# Substitutions in a nanobody against a DUF3263 domain-containing protein

Target, the DUF3263 domain-containing protein from Galactobacter caseinivorans: MGGGADVDEPVESEAKGPLKAGLSALDQAMLDLEARSSQRPGAKQETIRSTLHMTSAQFYQRLNALIDTEAALAYAPMLVRRLRASREGRLRVPGRPTSG

Starting nanobody (VHH): QVQLQESGGGLVQAGGSLRLSCAAAGRISSINSVGWFRQAPGKEREFVGTMRWSDGSTYYADSVKGRFIISRDNAKNTVYLQMNSLKPEDTAVYYCAAEVLRSGAAPFRNYWGQGTQVTVSS

Predicted starting complex, target first:
């Protein structure tokens, strides 16, 4: 969604008052799921589908936009900074293997 | 339901080193990440660095990269911030923070210590 928040409000257009963290429940669930990144890729895909009702492609597309928002940064400041750093190749991960 | 206690702050000369400790207690098995933030007088709180609990990966703010090192002692549930080559602009109250992910669909919880003062004299 271009304009992010411009957004965005999608979740803010009049719900009962503002969301406490400025994020929808779905947004929070996406960040929480990503934080459990120790899951195997296949198991993660299944969790995304069964819990969030979206494909892996949809998940990562939405997640990439979500981590650029101020609301996400306020919700999970260390997770979000890590995800931004990983996207930019700036994360130092000692010894984490990649299946290949 | 995580308690964080910082220690190790103090006065140090520019160019010196200081090590801060953050001891974690309570339901520590739920900690996802621990990190350090700082706040200088009259400024907004600033991110310093973070370590992910599961794999030890780290990320630092550009202003401290190469000078500060986060490490941990798993046996003592303690995270350290080794601060080297300190500069007067590093003067701040340093806060330890934990992002705690509970099981199931429960949202993140962020826990903060009370802060420890670091003063770097020129």
């Amino acid at each position: 969604m271009g304009g992010g928040a411009d957004v965005d409000e999608p979740v803010e257009s009049e719900a009962k008052g503002p969301l406490k963290a400025g994020l929808s429940a779905l947004d929070q669930a996406m960040l929480d799921l990503e934080a459990r990144s120790s899951q195997r890729p296949g198991a993660k895909q299944e969790t995304i589908r069964s819990t969030l009702h979206m494909t892996s492609a949809q998940f990562y597309q939405r997640l990439n936009a979500l981590i650029d928002t101020e609301a996400a940064l306020a919700y999970a400041p260390m997770l979000v900074r890590r995800l931004r750093a990983s996207r930019e190749g700036r994360l130092r991960v000692p010894g984490r293997p990649t299946s290949g | 339901q995580v308690q964080l206690q910082e220690s190790g702050g103090g006065l140090v000369q520019a160019g010196g080193s200081l090590r801060l400790s953050c001891a974690a207690a309570g339901r520590i098995s739920s900690i996802n990440s621990v990190g350090w933030f700082r706040q200088a007088p009259g400024k907004e709180r600033e991110f310093v660095g973070t370590m992910r609990w599961s794999d030890g990966s780290t990320y630092y703010a550009d202003s401290v990269k190469g000078r500060f090192i986060i490490s941990r002692d798993n046996a003592k549930n303690t995270v350290y911030l080794q601060m080297n080559s300190l500069k007067p602009e590093d003067t701040a109250v340093y806060y330890c923070a934990a992002e705690v992910l509970r099981s199931g669909a429960a949202p993140f919880r962020n826990y903060w210590g009370q802060g420890t003062q670091v003063t770097v004299s020129s």

The site comprised two helical stretches of the target, around D32–A35 and A74–A85, and loops at R36–S37 and R90–P94. The nanobody's CDR3 lay against target D32–R36 and Y75–L79, its CDR2 reached R82 and the R90 loop, and its framework covered P77, M78 and R81.

All structures and outcomes here were predicted computationally, and none was tested by experiment. Each candidate was compared with the parent, the best design up to that point. Numbering is sequential along each chain and follows no antibody scheme.

## G to R at position 35, R to P at position 52

Binder G35 in CDR1 grazed target M78. Binder R52 in CDR2 hydrogen-bonded to target S37 and lay against R82 despite their like charges.

The pair was predicted to weaken binding sharply, and no reliable pose emerged. Arginine may have crowded M78, or proline may have distorted CDR2.

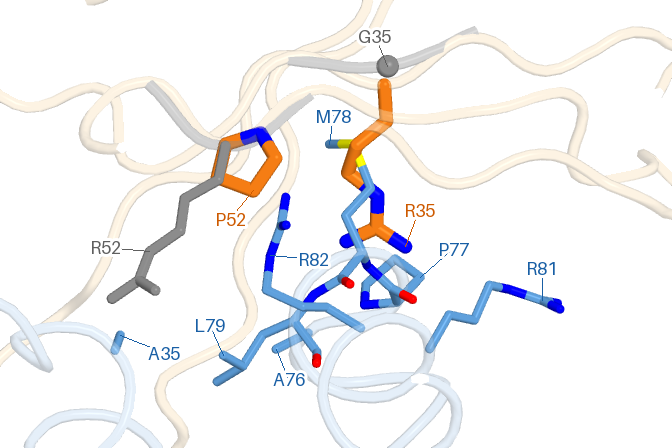
Binder G to R at position 35 and R to P at position 52, overlaid on the parent's pose near target M78 and R82, with old side chains gray, new ones orange and target residues blue. The close-ups each come from a single predicted structure, whose polar contacts are dashed; the text follows the consensus of the predictions, so the two can differ.

## R to W at position 52, P to R at position 107, F to Y at position 108

Binder R52 met target S37 and R82. In CDR3, P107 rested on target Y75, while F108 contacted target D32, A35, Y75, A76 and L79.

This candidate was a far poorer predicted binder and could not be placed with confidence. Every replacement added bulk, which may have overfilled the interface.

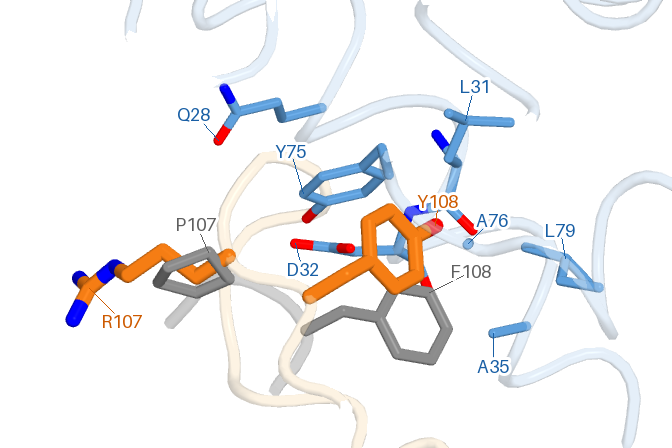
Binder P to R at position 107 and F to Y at position 108, overlaid on the parent's pose by target D32 and Y75.

## Y to W at position 59, L to F at position 101, G to D at position 104

Binder Y59 in CDR2 lay across target R81, A85 and R90. In CDR3, L101 touched target D32, A35 and R36, and the G104 backbone hydrogen-bonded to R36.

Predicted binding weakened. The pose shifted, with W59 now against target R82 and A85 and bonded to S86. F101 lost target D32, D104 only brushed R36, and the salt bridge from binder D62 to target R90 broke. The larger rings may have displaced the nanobody.

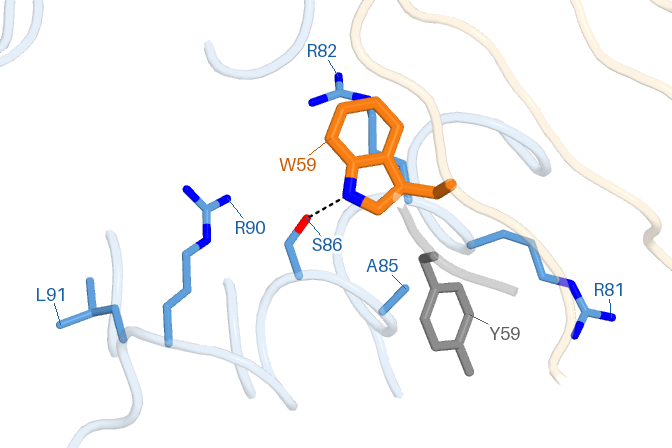
Binder Y to W at position 59, with target R81, R82, A85, S86 and R90.

## L to K at position 101, R to Y at position 102

Binder L101 sat against target D32, A35 and R36, and the backbone of binder R102 bonded to R36.

Together, these substitutions were predicted to weaken binding greatly, leaving the pose uncertain. Lysine beside target R36 might have been repelled, although tyrosine could also have contributed.

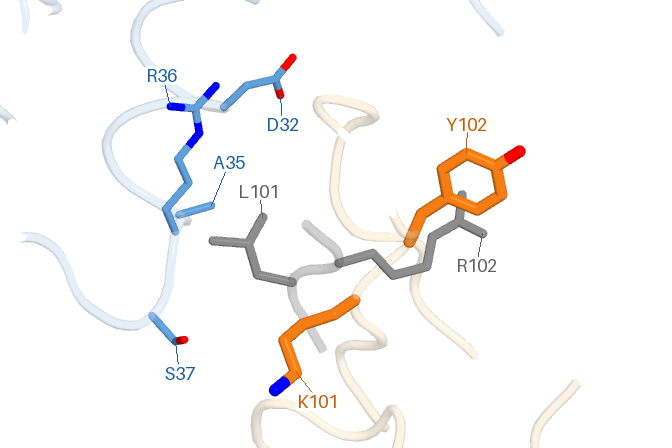
Binder L to K at position 101 and R to Y at position 102, near target D32 and R36.

## T to Y at position 50, G to F at position 56, N to L at position 110

In CDR2, T50 touched target M78 and G56 skimmed target P94. N110 in CDR3 hydrogen-bonded to the backbone of target Y75.

The result was a poorer predicted binder. Y50 added target R82, but F56 found no lasting partner, and binder E99 and L101 lost target L79 and D32, respectively. L110 rested on target P77 without the hydrogen bond, a plausible cost of a side chain with no polar group.

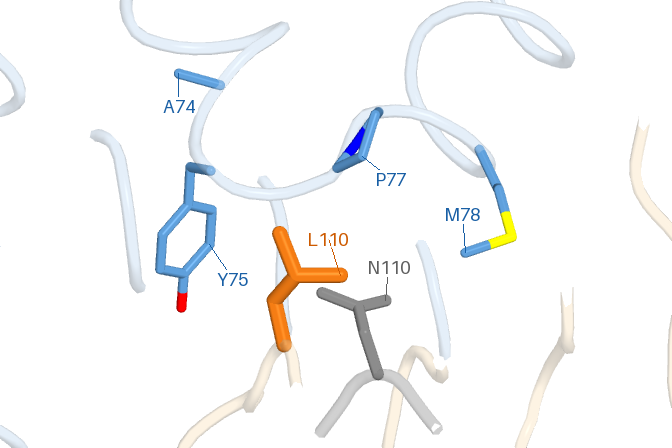
Binder N to L at position 110, beside target Y75 and P77.

## T to A at position 58, E to Q at position 99

Binder T58 paired backbone to backbone with target R92. E99 in CDR3 contacted target A76, M78 and L79 and hydrogen-bonded to the M78 and L79 backbone.

Predicted binding fell steeply, with no dependable pose. A carboxylate suits exposed backbone NH groups near the start of a helix, and neutral glutamine probably served less well. Alanine could still make the backbone bond, but its effect was not separated.

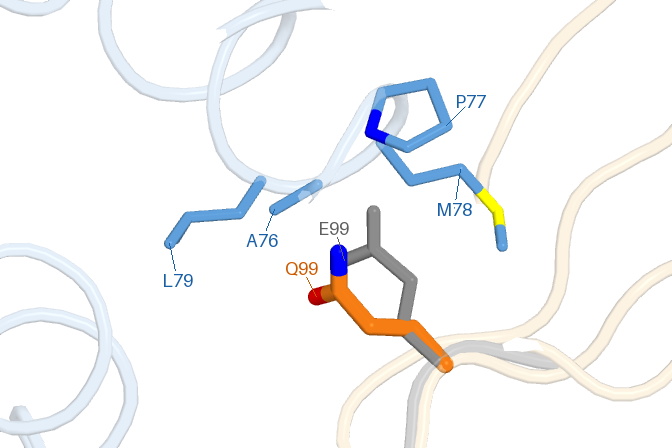
Binder E to Q at position 99, overlaid on the parent's pose at target A76–L79.

## G to N at position 56, F to L at position 108

Binder G56 hardly reached target P94. Binder F108 lay among target D32, A35, Y75, A76 and L79, its backbone bonded to Y75.

This candidate was a better predicted binder and became the parent. N56 settled against target P94, while L108 kept Y75 and A76 and made a backbone hydrogen bond to D32. Binder A106 gained a backbone bond to target R36, though R52 and E99 lost their bonds to target S37 and M78. The smaller leucine may have let CDR3 seat differently.

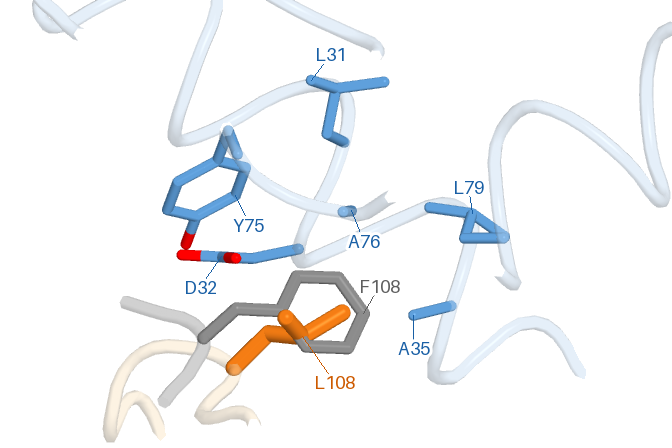
Binder F to L at position 108, among target D32, A35, Y75, A76 and L79.

## N to A at position 32, N to G at position 56, N to Q at position 110

Binder N32 in CDR1 grazed target A35, the newly introduced N56 touched target P94, and N110 bonded to the backbone of target Y75.

These substitutions were predicted to strengthen binding and were carried forward, restoring glycine at 56. Binder A32 nestled against target A35. Q110 bonded to the backbone of both target A74 and Y75 and contacted P77, perhaps helped by its longer reach. Binder E99 regained its bond to target M78, while R102 and G104 lost theirs to R36.

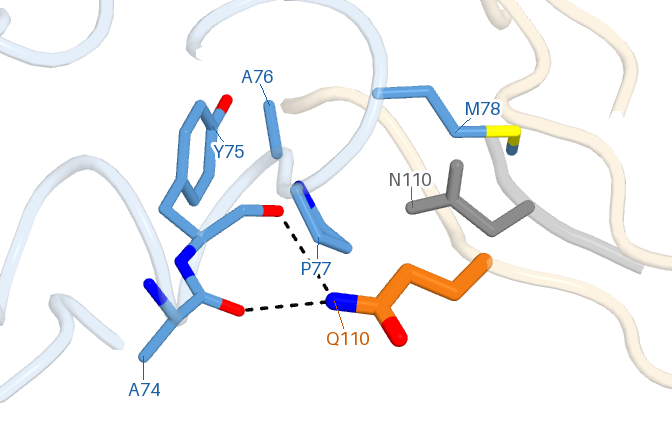
Binder N to Q at position 110, beside target A74, Y75 and P77.

## D to Y at position 55, L to F at position 101

Binder D55 in CDR2 brushed target P94, and binder L101 lay on target A35 and R36.

The pair was predicted to weaken binding. Yet Y55 contacted target S38 and bonded to its backbone, and F101 kept the leucine's partners. The contacts did not explain the decline, though losing an acid near an arginine-rich surface could have mattered.

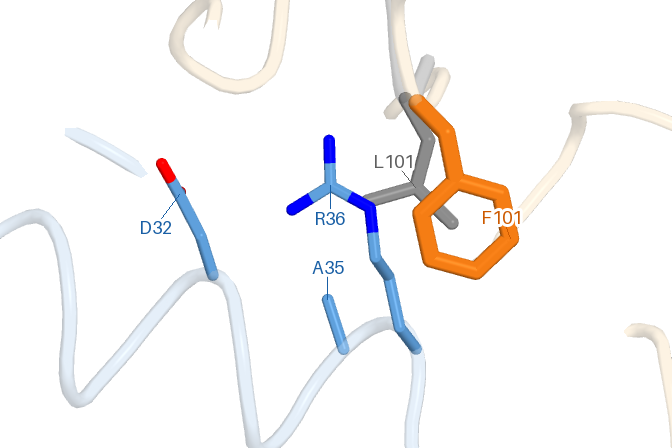
Binder L to F at position 101, near target A35 and R36.

## A to Y at position 32, L to V at position 101, R to G at position 109

Binder A32 touched target A35, L101 touched target A35 and R36, and R109 in CDR3 had no steady partner.

A poorer predicted binder resulted. Y32 extended to target L79, V101 kept the same partners, and G109 stayed unengaged. New hydrogen bonds formed to target R36 and R82, but binder S33 lost target M78 and binder S57 lost V93. Those packing losses may have outweighed the gains.

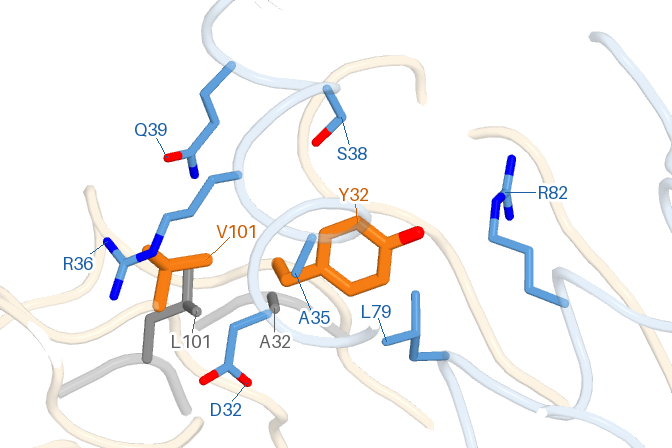
Binder A to Y at position 32 and L to V at position 101, near target A35, R36 and L79.

## V to T at position 34, R to H at position 102

Binder V34 in CDR1 and R102 made only glancing contact with target M78 and R36, respectively.

Predicted binding was essentially unchanged, and the parent was kept. T34 still grazed target M78, and H102 had no persistent contact. Both side chains were probably peripheral to the interface.

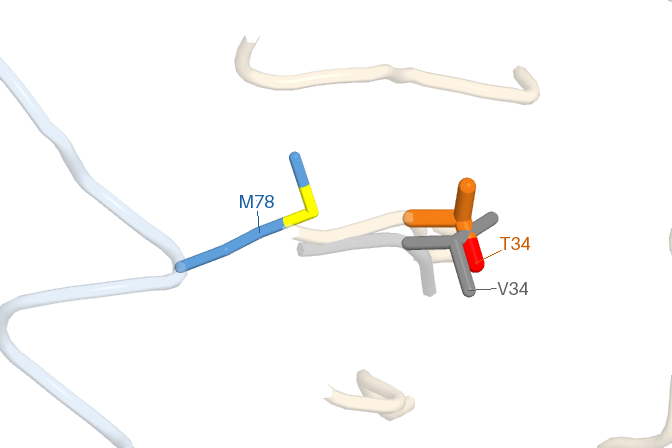
Binder V to T at position 34, near target M78.

## R to K at position 102, R to K at position 109

Binder R102 skimmed target R36, while binder R109 made no stable contact.

This candidate was a comparable predicted binder and was not adopted. Neither lysine engaged the target steadily, and binder P107 lost target Y75. Preserving charge at marginal positions presumably changed little.

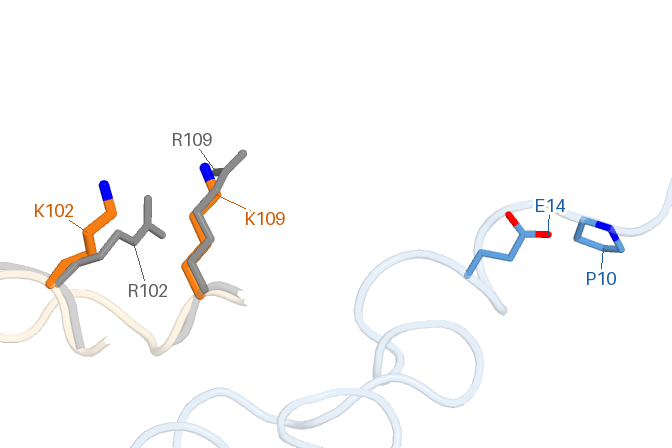
Binder R to K at positions 102 and 109, with target P10 and E14.

## G to T at position 35, S to D at position 57

Binder G35 lay at the edge of target M78, and S57 in CDR2 rested on target V93.

The substitutions were predicted to weaken binding severely, and no credible pose was found. Threonine may have lacked room, or aspartate may have been ill suited to the nonpolar valine.

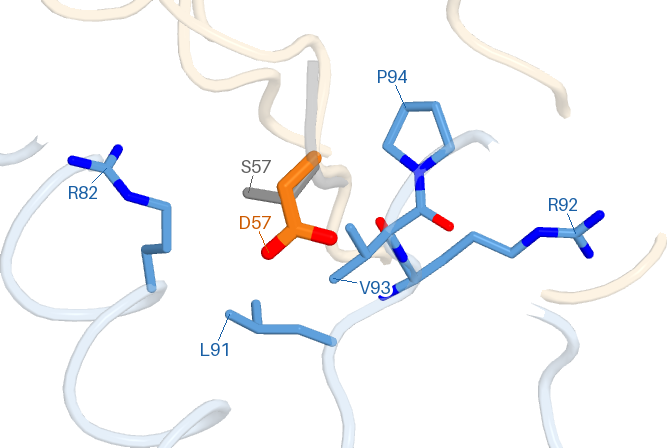
Binder S to D at position 57, overlaid on the parent's pose by target L91 and V93.

## G to K at position 35, Y to E at position 59, L to H at position 108

Binder G35 grazed target M78, and Y59 covered target R81, A85 and R90. Binder L108 contacted target A35 and Y75, with a backbone bond to Y75.

This was a much poorer predicted binder, without a trustworthy pose. Crowding at 35 was again possible, as was the loss of nonpolar packing at 59 and 108.

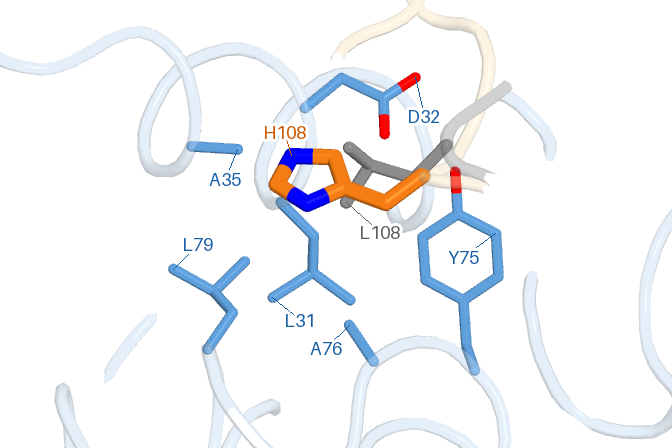
Binder L to H at position 108, overlaid on the parent's pose near target A35 and Y75.

## S to F at position 54, R to Q at position 109

Binder S54 in CDR2 lightly touched target S37 and S38, and binder R109 had no regular partner.

Predicted binding stayed about level, so the parent remained. F54 leaned on target S38, Q109 stayed free, and binder L108 lost target A35. A small polar serine probably offered the ring little to bury.

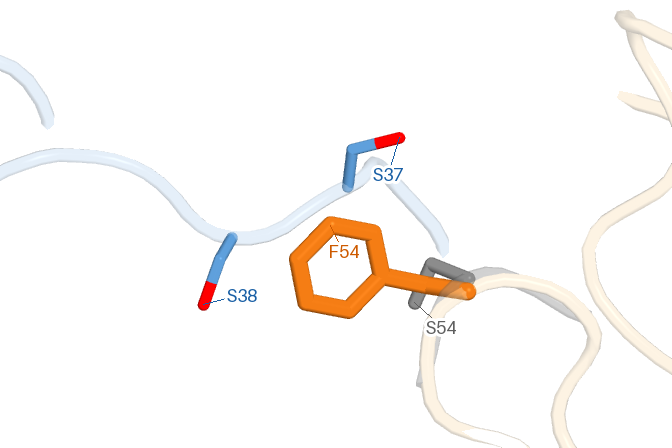
Binder S to F at position 54, beside target S37 and S38.

## A to I at position 98, P to D at position 107

In CDR3, A98 just reached target M78 and P107 rested on target Y75.

The pair was predicted to strengthen binding and was kept. I98 remained marginal to target M78, while D107 bonded through its backbone to target D32. Binder T50 gained target R82, Y59 bonded to R90 and L101 regained D32, although binder F37 lost target P77. Replacing proline frees a backbone NH, which may explain the new bond better than aspartate's charge does.

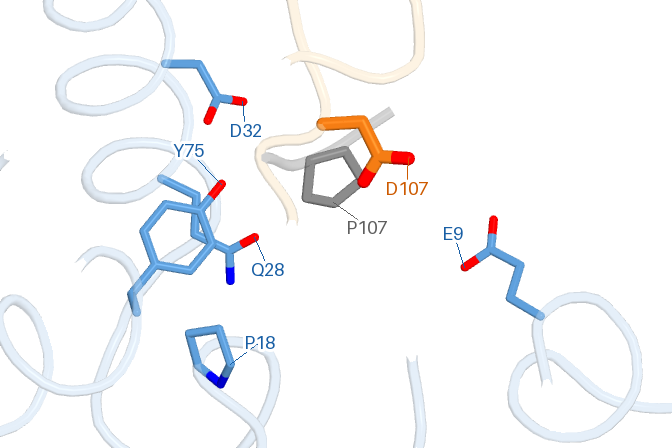
Binder P to D at position 107, near target D32 and Y75.

## The final design and what the predictions favor

The best design overall: QVQLQESGGGLVQAGGSLRLSCAAAGRISSIASVGWFRQAPGKEREFVGTMRWSDGSTYYADSVKGRFIISRDNAKNTVYLQMNSLKPEDTAVYYCAIEVLRSGAADLRQYWGQGTQVTVSS

It carried A32, I98, D107, L108 and Q110, and was a far better predicted binder than the start, with a confidently modelled interface.

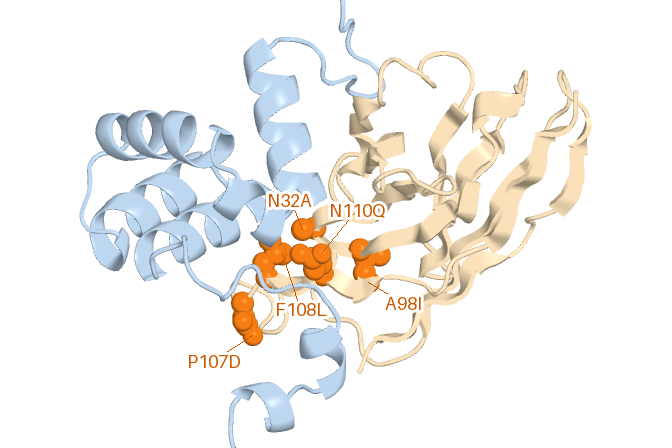
The final complex, with the target pale blue, the binder pale orange and side chains differing from the start as orange spheres.

Because substitutions always came in groups, preferences at single positions remain inferences. Around target M78, the predictions favor binder S33, F37 and T50 for packing, and an acid at 99 to meet the M78 and L79 backbone. Toward target R81–V93, they favor F47 and Y59 for aromatic packing, S57 against the nonpolar L91 and V93, the backbone pairing at 58, and D62 opposite R90.

Along target D32–R36 and A74–P77, they favor a small residue at binder position 32, leucines at 101 and 108, an available backbone NH at 107 and a long amide at 110. Binder positions 34, 54, 102 and 109 appeared more tolerant.

The predictions argue against enlarging binder G35 or replacing R52, Y59, E99 or L101, since every candidate that did so was a poorer predicted binder. Extra aromatic bulk brought no predicted gain, even where it added contacts.